User: Which surface of the DUF2188 domain-containing protein from Pseudomonas does this nanobody cover?

Target: MNVYSILKTSSGWGLYRSGSQRAKLEAQAKEDIVRMSAEILIKETASVRIFSADGSFQELRFKEGKLCS

Starting nanobody: QVQLVESGGGSVQPGESLRLSCQASGRTSDLDSTAWYRQAPGKQRELVARISSTNIKLYGDSAWGRFTISRDNTRNTVYLQMTSLNVEDTAVYYCNGRIIVRTRPIRTIDYWGRGTQVTVSS

Backbone model:
Amino acid sequence: MNVYSILKTSSGWGLYRSGSQRAKLEAQAKEDIVRMSAEILIKETASVRIFSADGSFQELRFKEGKLCS
Amino acid sequence: QVQLVESGGGSVQPGESLRLSCQASGRTSDLDSTAWYRQAPGKQRELVARISSTNIKLYGDSAWGRFTISRDNTRNTVYLQMTSLNVEDTAVYYCNGRIIVRTRPIRTIDYWGRGTQVTVSS
């Protein structure tokens, strides 16, 4: 299972894989990161930790991957 | 309707940096996103990075941590800053411009540049 975090950055928000300092997705608005994360992770079984702008933990979402043919 | 011209490719040694440029012309206001793809000989073309018209940036696995995509709207140019290059980054790099057509189902129109060669060798 892949673990991701949605974190506030100096220029906006980013989706990060656990252990990485580099964003997979970057956007100015949090809602864009949340929406786009669901789309780009559609084939992955993942957990996504969502943080508030002040860096505190806000919520955890689980996403089950789809294996479609 | 949209023309894309890549530049900035060349030969470099491992560890060095290059900046690629993609200049768009024509009906560029219609583009929903611009991206860099690459294709090494014998491999499938793969996404390197994409930037939307609203500055949402998506990075492919090959670019993760080393490459940065950016846009200068005054020049209609999208850049790919590549750092810490290694031999596996050798490929032709292509600029893609995409229009999303909101039909049922959603469809895309893609424009491609001719590509620019990046070669990393010692």
């Amino acid at each position: 299972m892949n673990v991701y975090s949605i974190l506030k950055t100096s220029s906006g928000w980013g989706l990060y894989r656990s252990g990485s300092q580099r964003a997979k997705l970057e956007a100015q608005a949090k809602e864009d990161i949340v929406r786009m994360s669901a789309e780009i992770l559609i084939k992955e079984t993942a957990s996504v930790r969502i943080f508030s702008a002040d860096g505190s933990f806000q919520e955890l979402r689980f996403k089950e991957g789809k294996l479609c043919s | 309707q949209v023309q894309l011209v890549e530049s900035g490719g060349g030969s470099v040694q491992p560890g060095e940096s290059l900046r690629l440029s993609c200049q768009a012309s024509g009906r560029t206001s219609d583009l929903d996103s611009t991206a860099w793809y690459r294709q090494a000989p014998g491999k499938q073309r793969e996404l390197v990075a994409r930037i939307s018209s609203t500055n949402i940036k998506l990075y492919g696995d090959s670019a993760w941590g080393r490459f940065t995509i950016s846009r200068d709207n005054t020049r209609n140019t999208v850049y790919l800053q590549m750092t810490s290059l290694n031999v596996e980054d050798t490929a032709v790099y292509y600029c893609n411009g995409r229009i999303i057509v909101r039909t049922r189902p959603i469809r895309t129109i893609d424009y491609w540049g001719r590509g620019t060669q990046v070669t990393v060798s010692s």

Reply: It covers a strand bearing the target's Lys24, Leu25 and Glu26, a helical face bearing Asp32, Met36 and Ile40, and Arg22 in a loop. The nanobody's CDR2 runs along the strand, backbone to backbone, while its framework Asp61 forms a salt bridge with target Lys24 and its Trp64 rests against target Arg22. Numbering is sequential along each chain, not by an antibody scheme. All structures and outcomes here are computed, not measured. Each variant is compared with its parent, the best design up to that point.

User: What does mutating binder Ile56 to Leu in CDR2 do?

Reply: It is predicted to weaken binding. Ile56 lies against the target's Asp32 and Met36, whereas the Leu variant cannot be placed reliably. The two side chains are equally large and hydrophobic, so shape probably matters here.

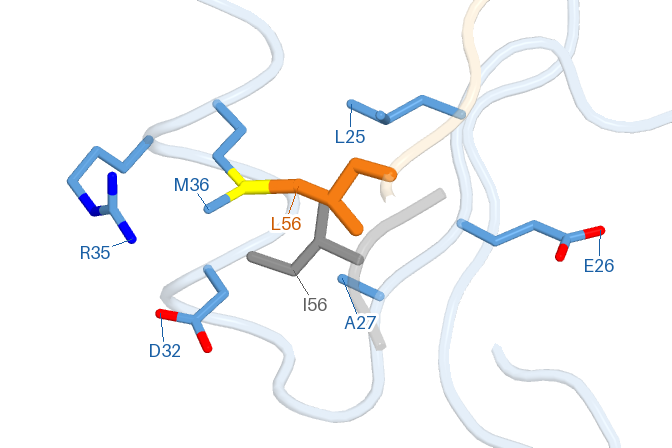
Binder Ile56 to Leu near target Asp32 and Met36, with the old side chain gray, the new one orange and target residues blue. Here and below, any dashes link polar atoms that lie close in one sampled model; the text follows the consensus of the predictions, so the two can differ.

User: What about Ser52 to Gly together with Tyr59 to His, both in CDR2?

Reply: The calculation disfavors the pair. Ser52 has no consistent contact, but Tyr59 hydrogen-bonds to the target's Lys24 through the backbone and leans on its Glu26. The variant has no dependable binding position, and neither mutation can be singled out.

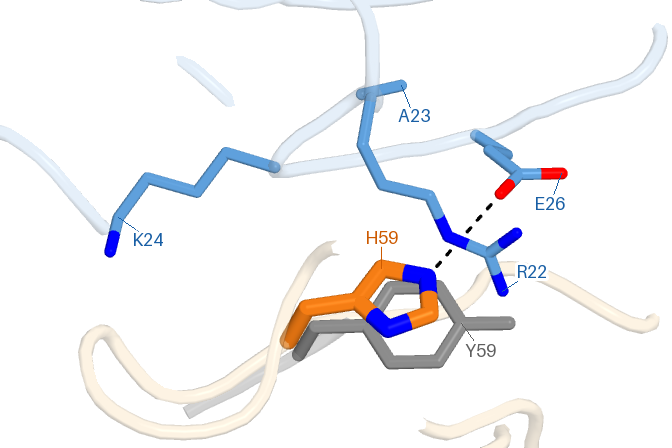
Binder Tyr59 to His, with target Lys24 and Glu26.

User: And Leu58 to Glu in CDR2, with Ile106 to Asn in CDR3?

Reply: The modelled interface improves, and this variant becomes the parent. Leu58 touches the target's Leu25 and Ile40, while Glu58 keeps only Leu25. Binder position 106 makes no lasting contact before or after. A negative charge may suit the neighborhood of target Lys24, but the contacts do not explain the gain, and either mutation could be responsible.

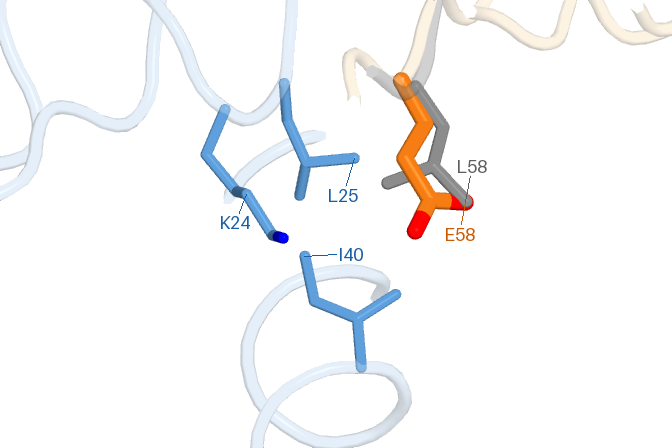
Binder Leu58 to Glu, with target Lys24, Leu25 and Ile40.

User: How does binder Tyr59 to Ser fare?

Reply: Predicted binding weakens. Tyr59 pairs its backbone with the target's Lys24 and lays its side chain against Glu26, but with Ser the docking becomes uncertain. Ser retains a hydroxyl and the same backbone groups, so the missing ring is a plausible cause.

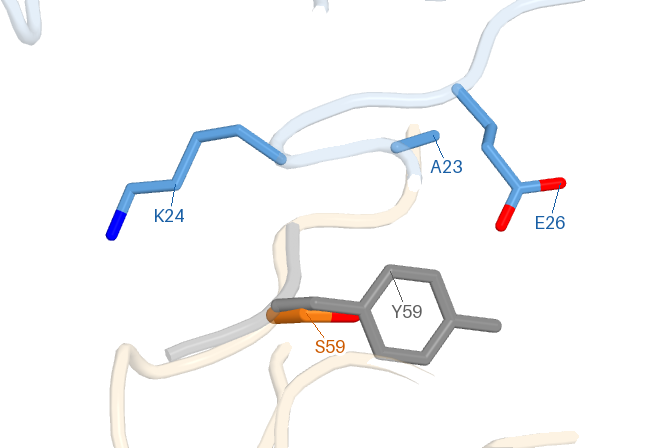
Binder Tyr59 to Ser beside target Ala23, Lys24 and Glu26.

User: Suppose Ile56 to Ala is combined with Arg102 to Trp in CDR3.

Reply: The modelled interface deteriorates sharply. In this parent, Ile56 touches the target's Ala27, Asp32 and Met36, while Arg102 has no regular partner. The variant finds no convincing fit. It trims one side chain and swaps a charge for a bulky ring at another, and this comparison cannot separate the effects.

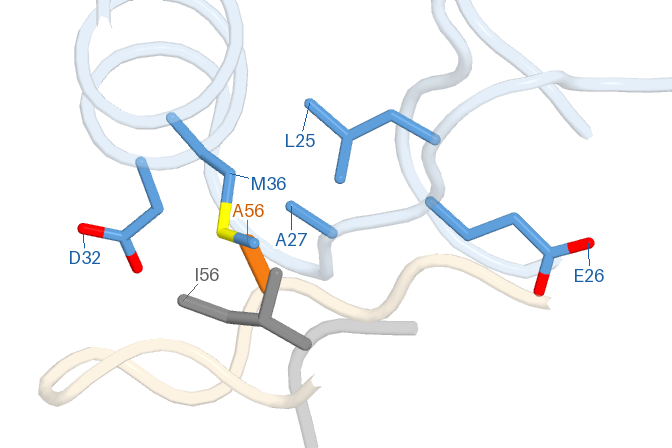
Binder Ile56 to Ala, with target Ala27, Asp32 and Met36.

User: What happens with binder Ile56 to His?

Reply: This is strongly disfavored by the calculation. The fit of Ile against the target's Ala27, Asp32 and Met36 gives way to an unresolved arrangement. A rigid, polar ring may be hard to accommodate where strand and helix meet.

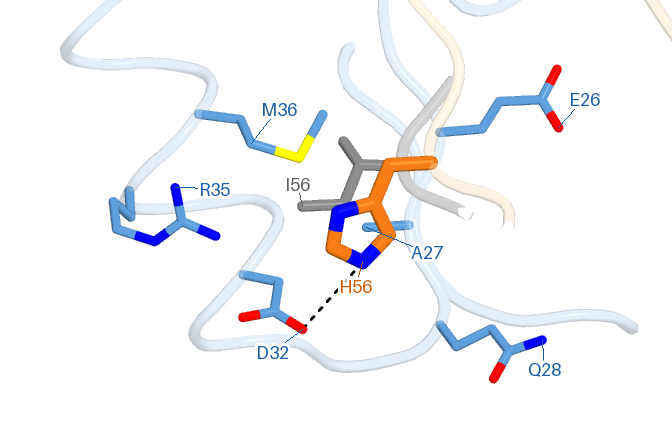
Binder Ile56 to His among target Ala27, Asp32 and Met36.

User: And binder Tyr59 to Leu?

Reply: Binding is predicted to weaken greatly. The contacts of Tyr with the target's Lys24 and Glu26 have no trustworthy counterpart in the variant. Leu is branched and cannot hydrogen-bond through its side chain, so hydrophobic bulk alone seems insufficient beside this charged stretch.

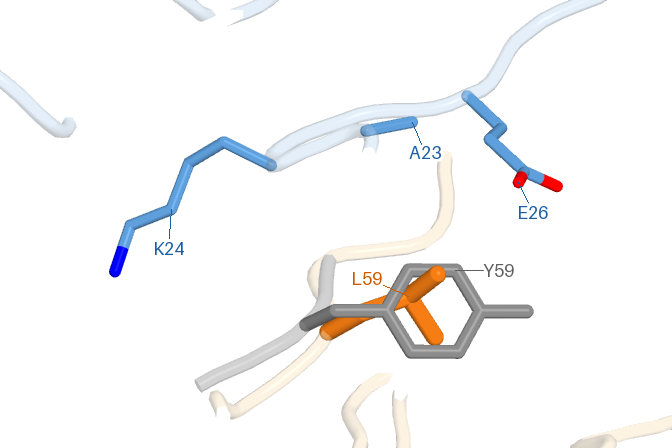
Binder Tyr59 to Leu, with target Lys24 and Glu26.

User: What does Tyr59 to His do by itself?

Reply: It is predicted to strengthen binding, and His59 is carried forward. Like Tyr, it pairs with the backbone of the target's Lys24 and rests on Glu26, but it adds hydrogen bonds to both. His probably suits the site by keeping a flat ring while bringing polar nitrogens near the carboxylate. Its earlier appearance was alongside Gly52 and in a different parent.

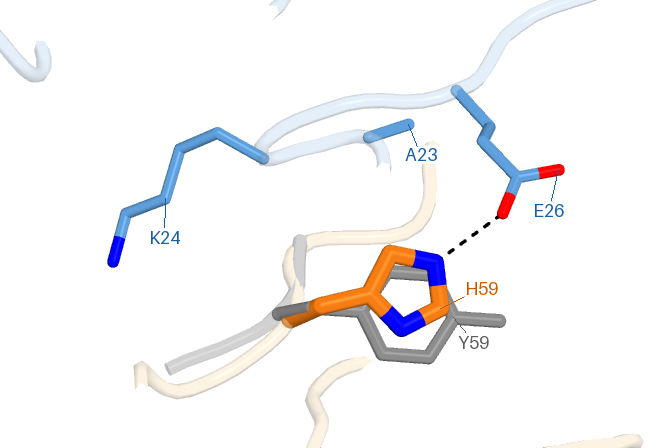
Binder Tyr59 to His next to target Ala23, Lys24 and Glu26.

User: How about binder Ile56 to Phe with Glu58 to Leu?

Reply: The calculation heavily disfavors this combination. In the parent, Ile56 meets the target's Ala27, Asp32 and Met36, and Glu58 meets its Leu25. Although both replacements are hydrophobic, the variant has no well-defined placement. Added bulk or lost charge could be the cause.

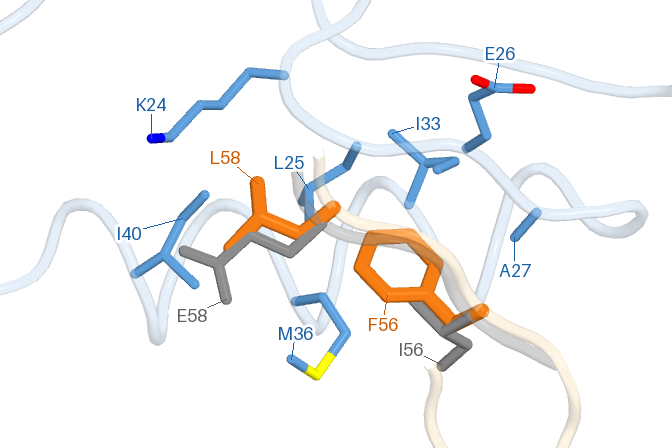
Binder Ile56 to Phe and Glu58 to Leu laid onto the parent's pose, with target Lys24, Leu25, Ala27 and Met36.

User: And Ile56 to Phe alone?

Reply: The modelled interface again deteriorates severely. The contacts with the target's Ala27, Asp32 and Met36 give way to uncertain docking, as with His, which suggests too little room for a ring. Phe alone can account for the previous result, so that pair says little about Leu58.

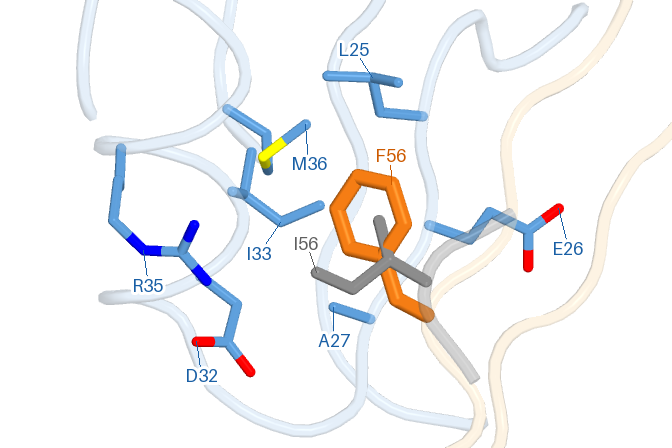
Binder Ile56 to Phe, with target Ala27, Asp32 and Met36.

User: What comes of binder Ile56 to Gln?

Reply: It is predicted to weaken binding, though less than the rings do. Gln still touches the target's Asp32 and Met36 and hydrogen-bonds to its Asp32 and Arg35, while binder Lys57 gains contact with target Glu26. The contact with target Ala27 goes, however. The new bonds may not repay the cost of fitting a long polar side chain here.

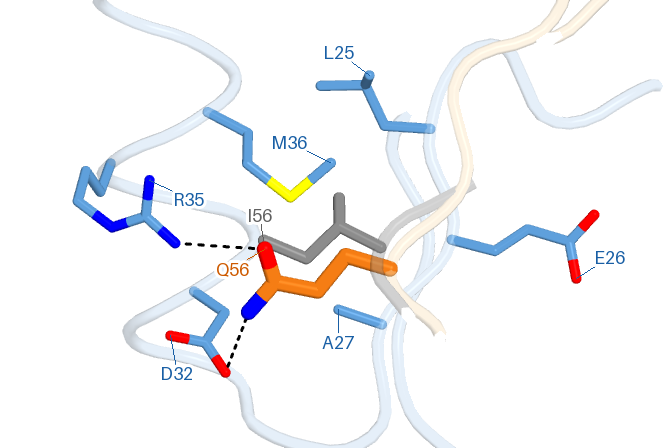
Binder Ile56 to Gln, with target Ala27, Asp32, Arg35 and Met36.

User: What about the neighboring CDR2 mutation, Lys57 to Asn?

Reply: A large loss of binding is predicted. Lys57 makes a backbone hydrogen bond with the target's Glu26, and the Asn variant cannot be positioned with confidence. Asn could make that bond in principle, but it lacks the positive charge and is less inclined to form strands, either of which might matter.

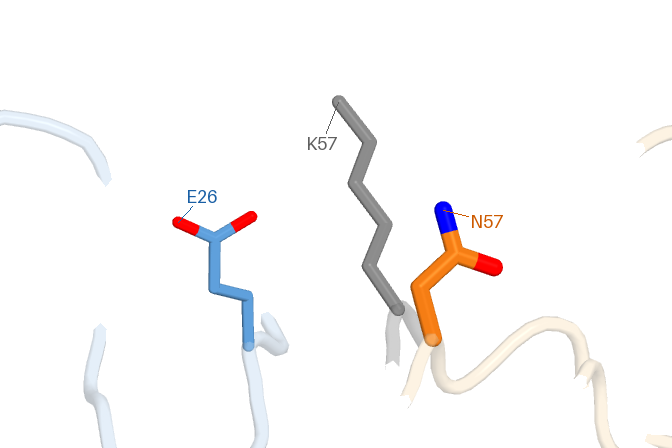
Binder Lys57 to Asn beside target Glu26.

User: And binder His59 to Ile?

Reply: The modelled interface deteriorates markedly. His hydrogen-bonds to the target's Lys24 and Glu26, while Ile leaves the complex poorly defined. As with Leu, a branched hydrocarbon appears to be no substitute for a ring bearing a polar group.

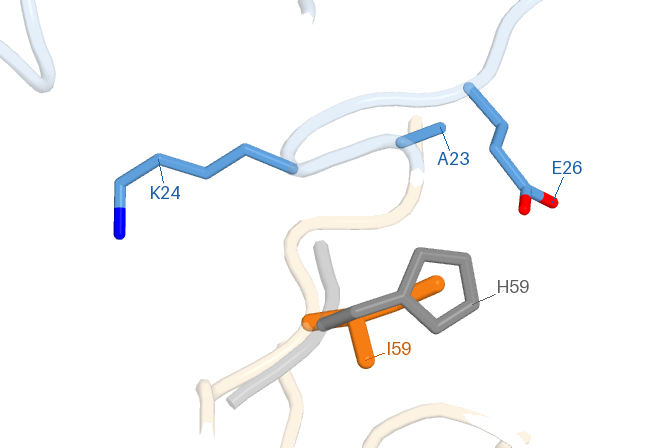
Binder His59 to Ile, with target Lys24 and Glu26.

User: How does binder Glu58 to Asp compare?

Reply: It is strongly disfavored in the calculation. Glu58 lies against the target's Leu25, and the Asp variant settles into no clear position. The charge is unchanged, so the shorter reach or the lower strand propensity of Asp is a likelier explanation.

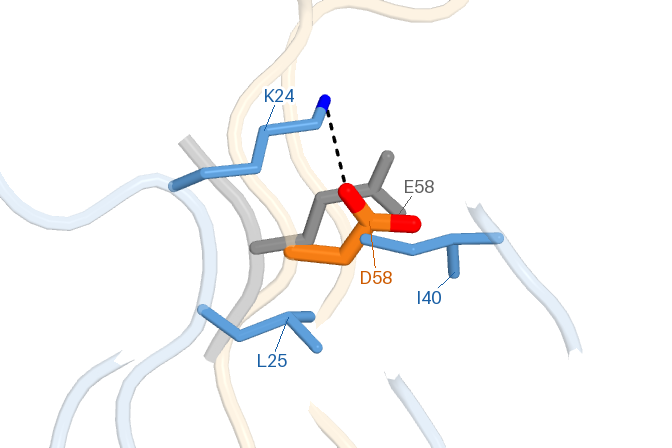
Binder Glu58 to Asp near target Lys24, Leu25 and Ile40.

User: What if Asn55 to Ile in CDR2 accompanies His59 to Asp?

Reply: Predicted binding falls steeply. Asn55 only grazes the target's Glu26, whereas His59 hydrogen-bonds to it and to target Lys24. No reliable complex emerges for the variant. Asp59 would remove the ring and put a negative charge by that glutamate, a plausible cause, but Ile55 may contribute too.

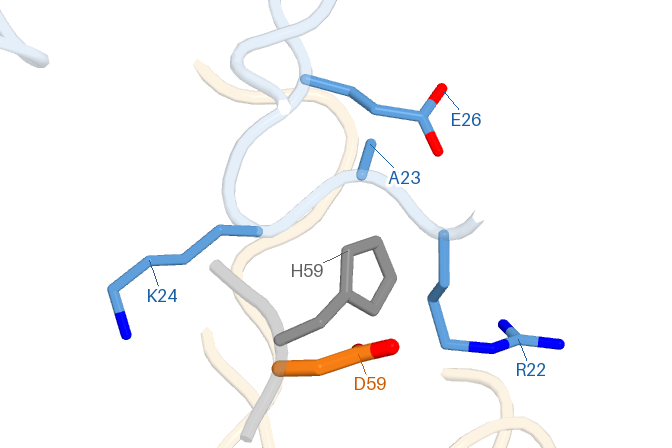
Binder His59 to Asp, with target Lys24 and Glu26.

User: And Asn55 to Tyr with Pro105 to Gly in CDR3?

Reply: The pair is disfavored by the calculation. Tyr55 brushes the target's Glu26 just as Asn does, and binder position 105 has no persistent contact either way. The contacts do not explain the loss, though replacing Pro with Gly could loosen the loop.

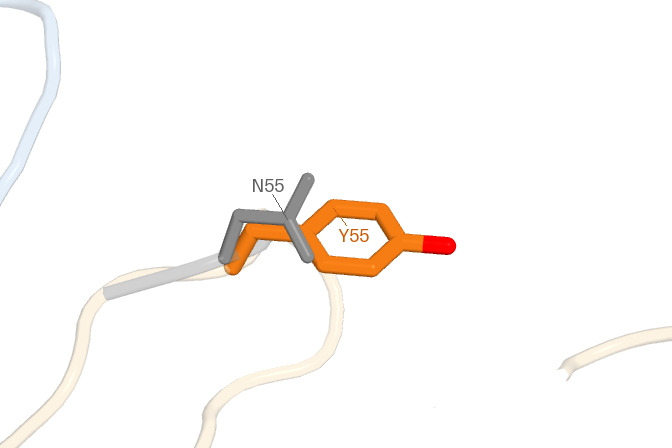
Binder Asn55 to Tyr, with no target residue close enough to be drawn.

User: What does Ile56 to Ala do on its own?

Reply: The modelled interface improves, making this the new parent. Where Ile touches the target's Ala27, Asp32 and Met36, Ala keeps only Met36, and the nanobody shifts. Binder Arg50 now meets target Met36, binder Thr54 hydrogen-bonds to target Asp32, and binder Glu58 lies against target Lys24, which loses its salt bridge to binder Asp61.

The small side chain seemingly lets the neighbors settle closer. This casts suspicion on Trp102 in the earlier pairing, although that parent also still had Tyr59.

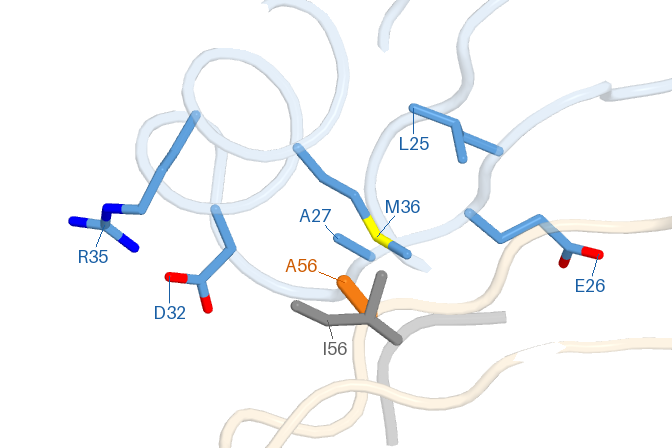
Binder Ile56 to Ala among target Ala27, Asp32 and Met36.

User: And binder Ser52 to Gly alone?

Reply: It is predicted to strengthen binding and joins the parent. Both Ser and Gly only skim the target's Met36, so the changes lie elsewhere. Ile100 and Thr108 in CDR3 gain contact with the target's Ile42. Against that, binder Thr54 loses its hydrogen bond to target Asp32, binder Glu58 leaves target Leu25, and the binder's own Asp32, in CDR1, comes close to the like-charged target Glu39.

Removing the side chain may let the nanobody lean toward target Ile42. Gly52 and His59 are disfavored together in the starting design, so their value appears to depend on the surrounding mutations.

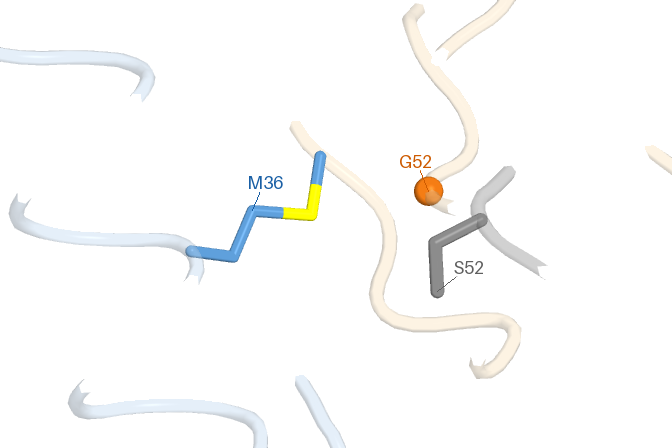
Binder Ser52 to Gly beside target Met36.

User: What about binder Pro105 to Ser?

Reply: Predicted binding is essentially unchanged, and the parent keeps Pro. Pro105 now rests against the target's Lys66, while Ser makes only glancing contact with its Cys68. Binder Thr108 trades contact with target Ile42 for a hydrogen bond to target Lys43, and these exchanges seem to cancel.

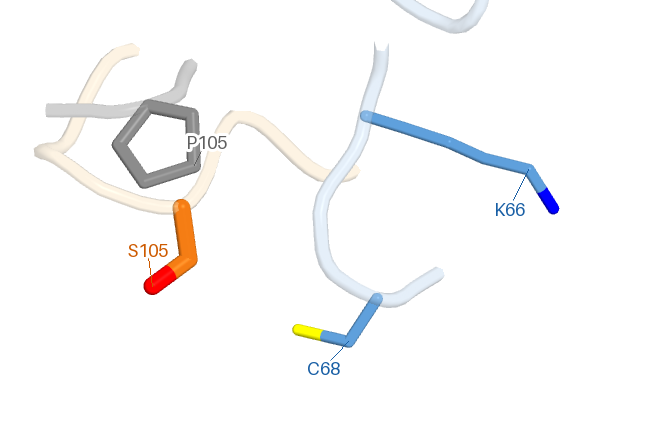
Binder Pro105 to Ser, with target Lys66 and Cys68.

User: Which design comes out best overall?

Reply: The one carrying Ser52 to Gly, Ile56 to Ala, Leu58 to Glu, Tyr59 to His and Ile106 to Asn. Its interface is confidently modelled, and it is predicted to bind far better than the starting nanobody.

Final nanobody: QVQLVESGGGSVQPGESLRLSCQASGRTSDLDSTAWYRQAPGKQRELVARIGSTNAKEHGDSAWGRFTISRDNTRNTVYLQMTSLNVEDTAVYYCNGRIIVRTRPNRTIDYWGRGTQVTVSS

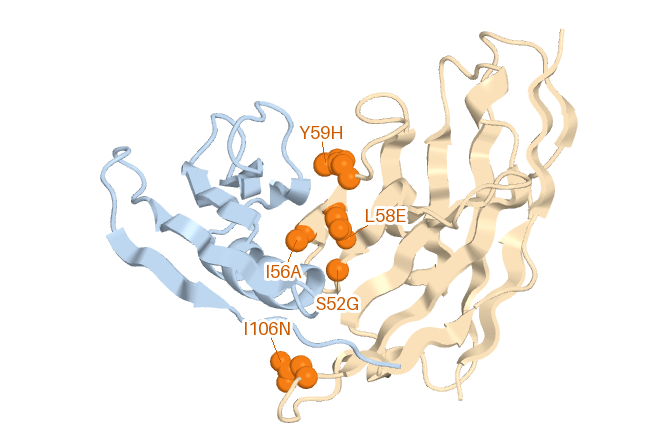
The whole final complex, with the target pale blue, the binder pale orange and the side chains that differ from the start as orange spheres.

User: So what does this target want from a binder?

Reply: The predictions favor a CDR2 that pairs with the target's strand, binder Lys57 with target Glu26 and binder His59 with target Lys24. Position 59 does best with a polar ring that can hydrogen-bond to that glutamate. Position 58 suits Glu, which in the final model touches target Ile40 and forms a salt bridge with target Lys24, though its benefit is never separated from that of Asn106. Near target Met36, small residues are favored: Ala at binder position 56 and, in this setting, Gly at 52.

Around that core, the final model has binder Asp61 forming a salt bridge with target Arg17 and binder Trp64 against target Arg22. In CDR3, Ile100, Asn106 and Thr108 gather on the target's Ile42, and Arg102 forms a salt bridge with its Glu39, although no variant tests these residues singly.

The predictions argue against rings, Leu or Gln at binder position 56, Asn at 57, Asp at 58, and Ser or branched hydrocarbons at 59. They favor keeping the strand pairing intact, with polar partners for its charged residues and little bulk against the helix.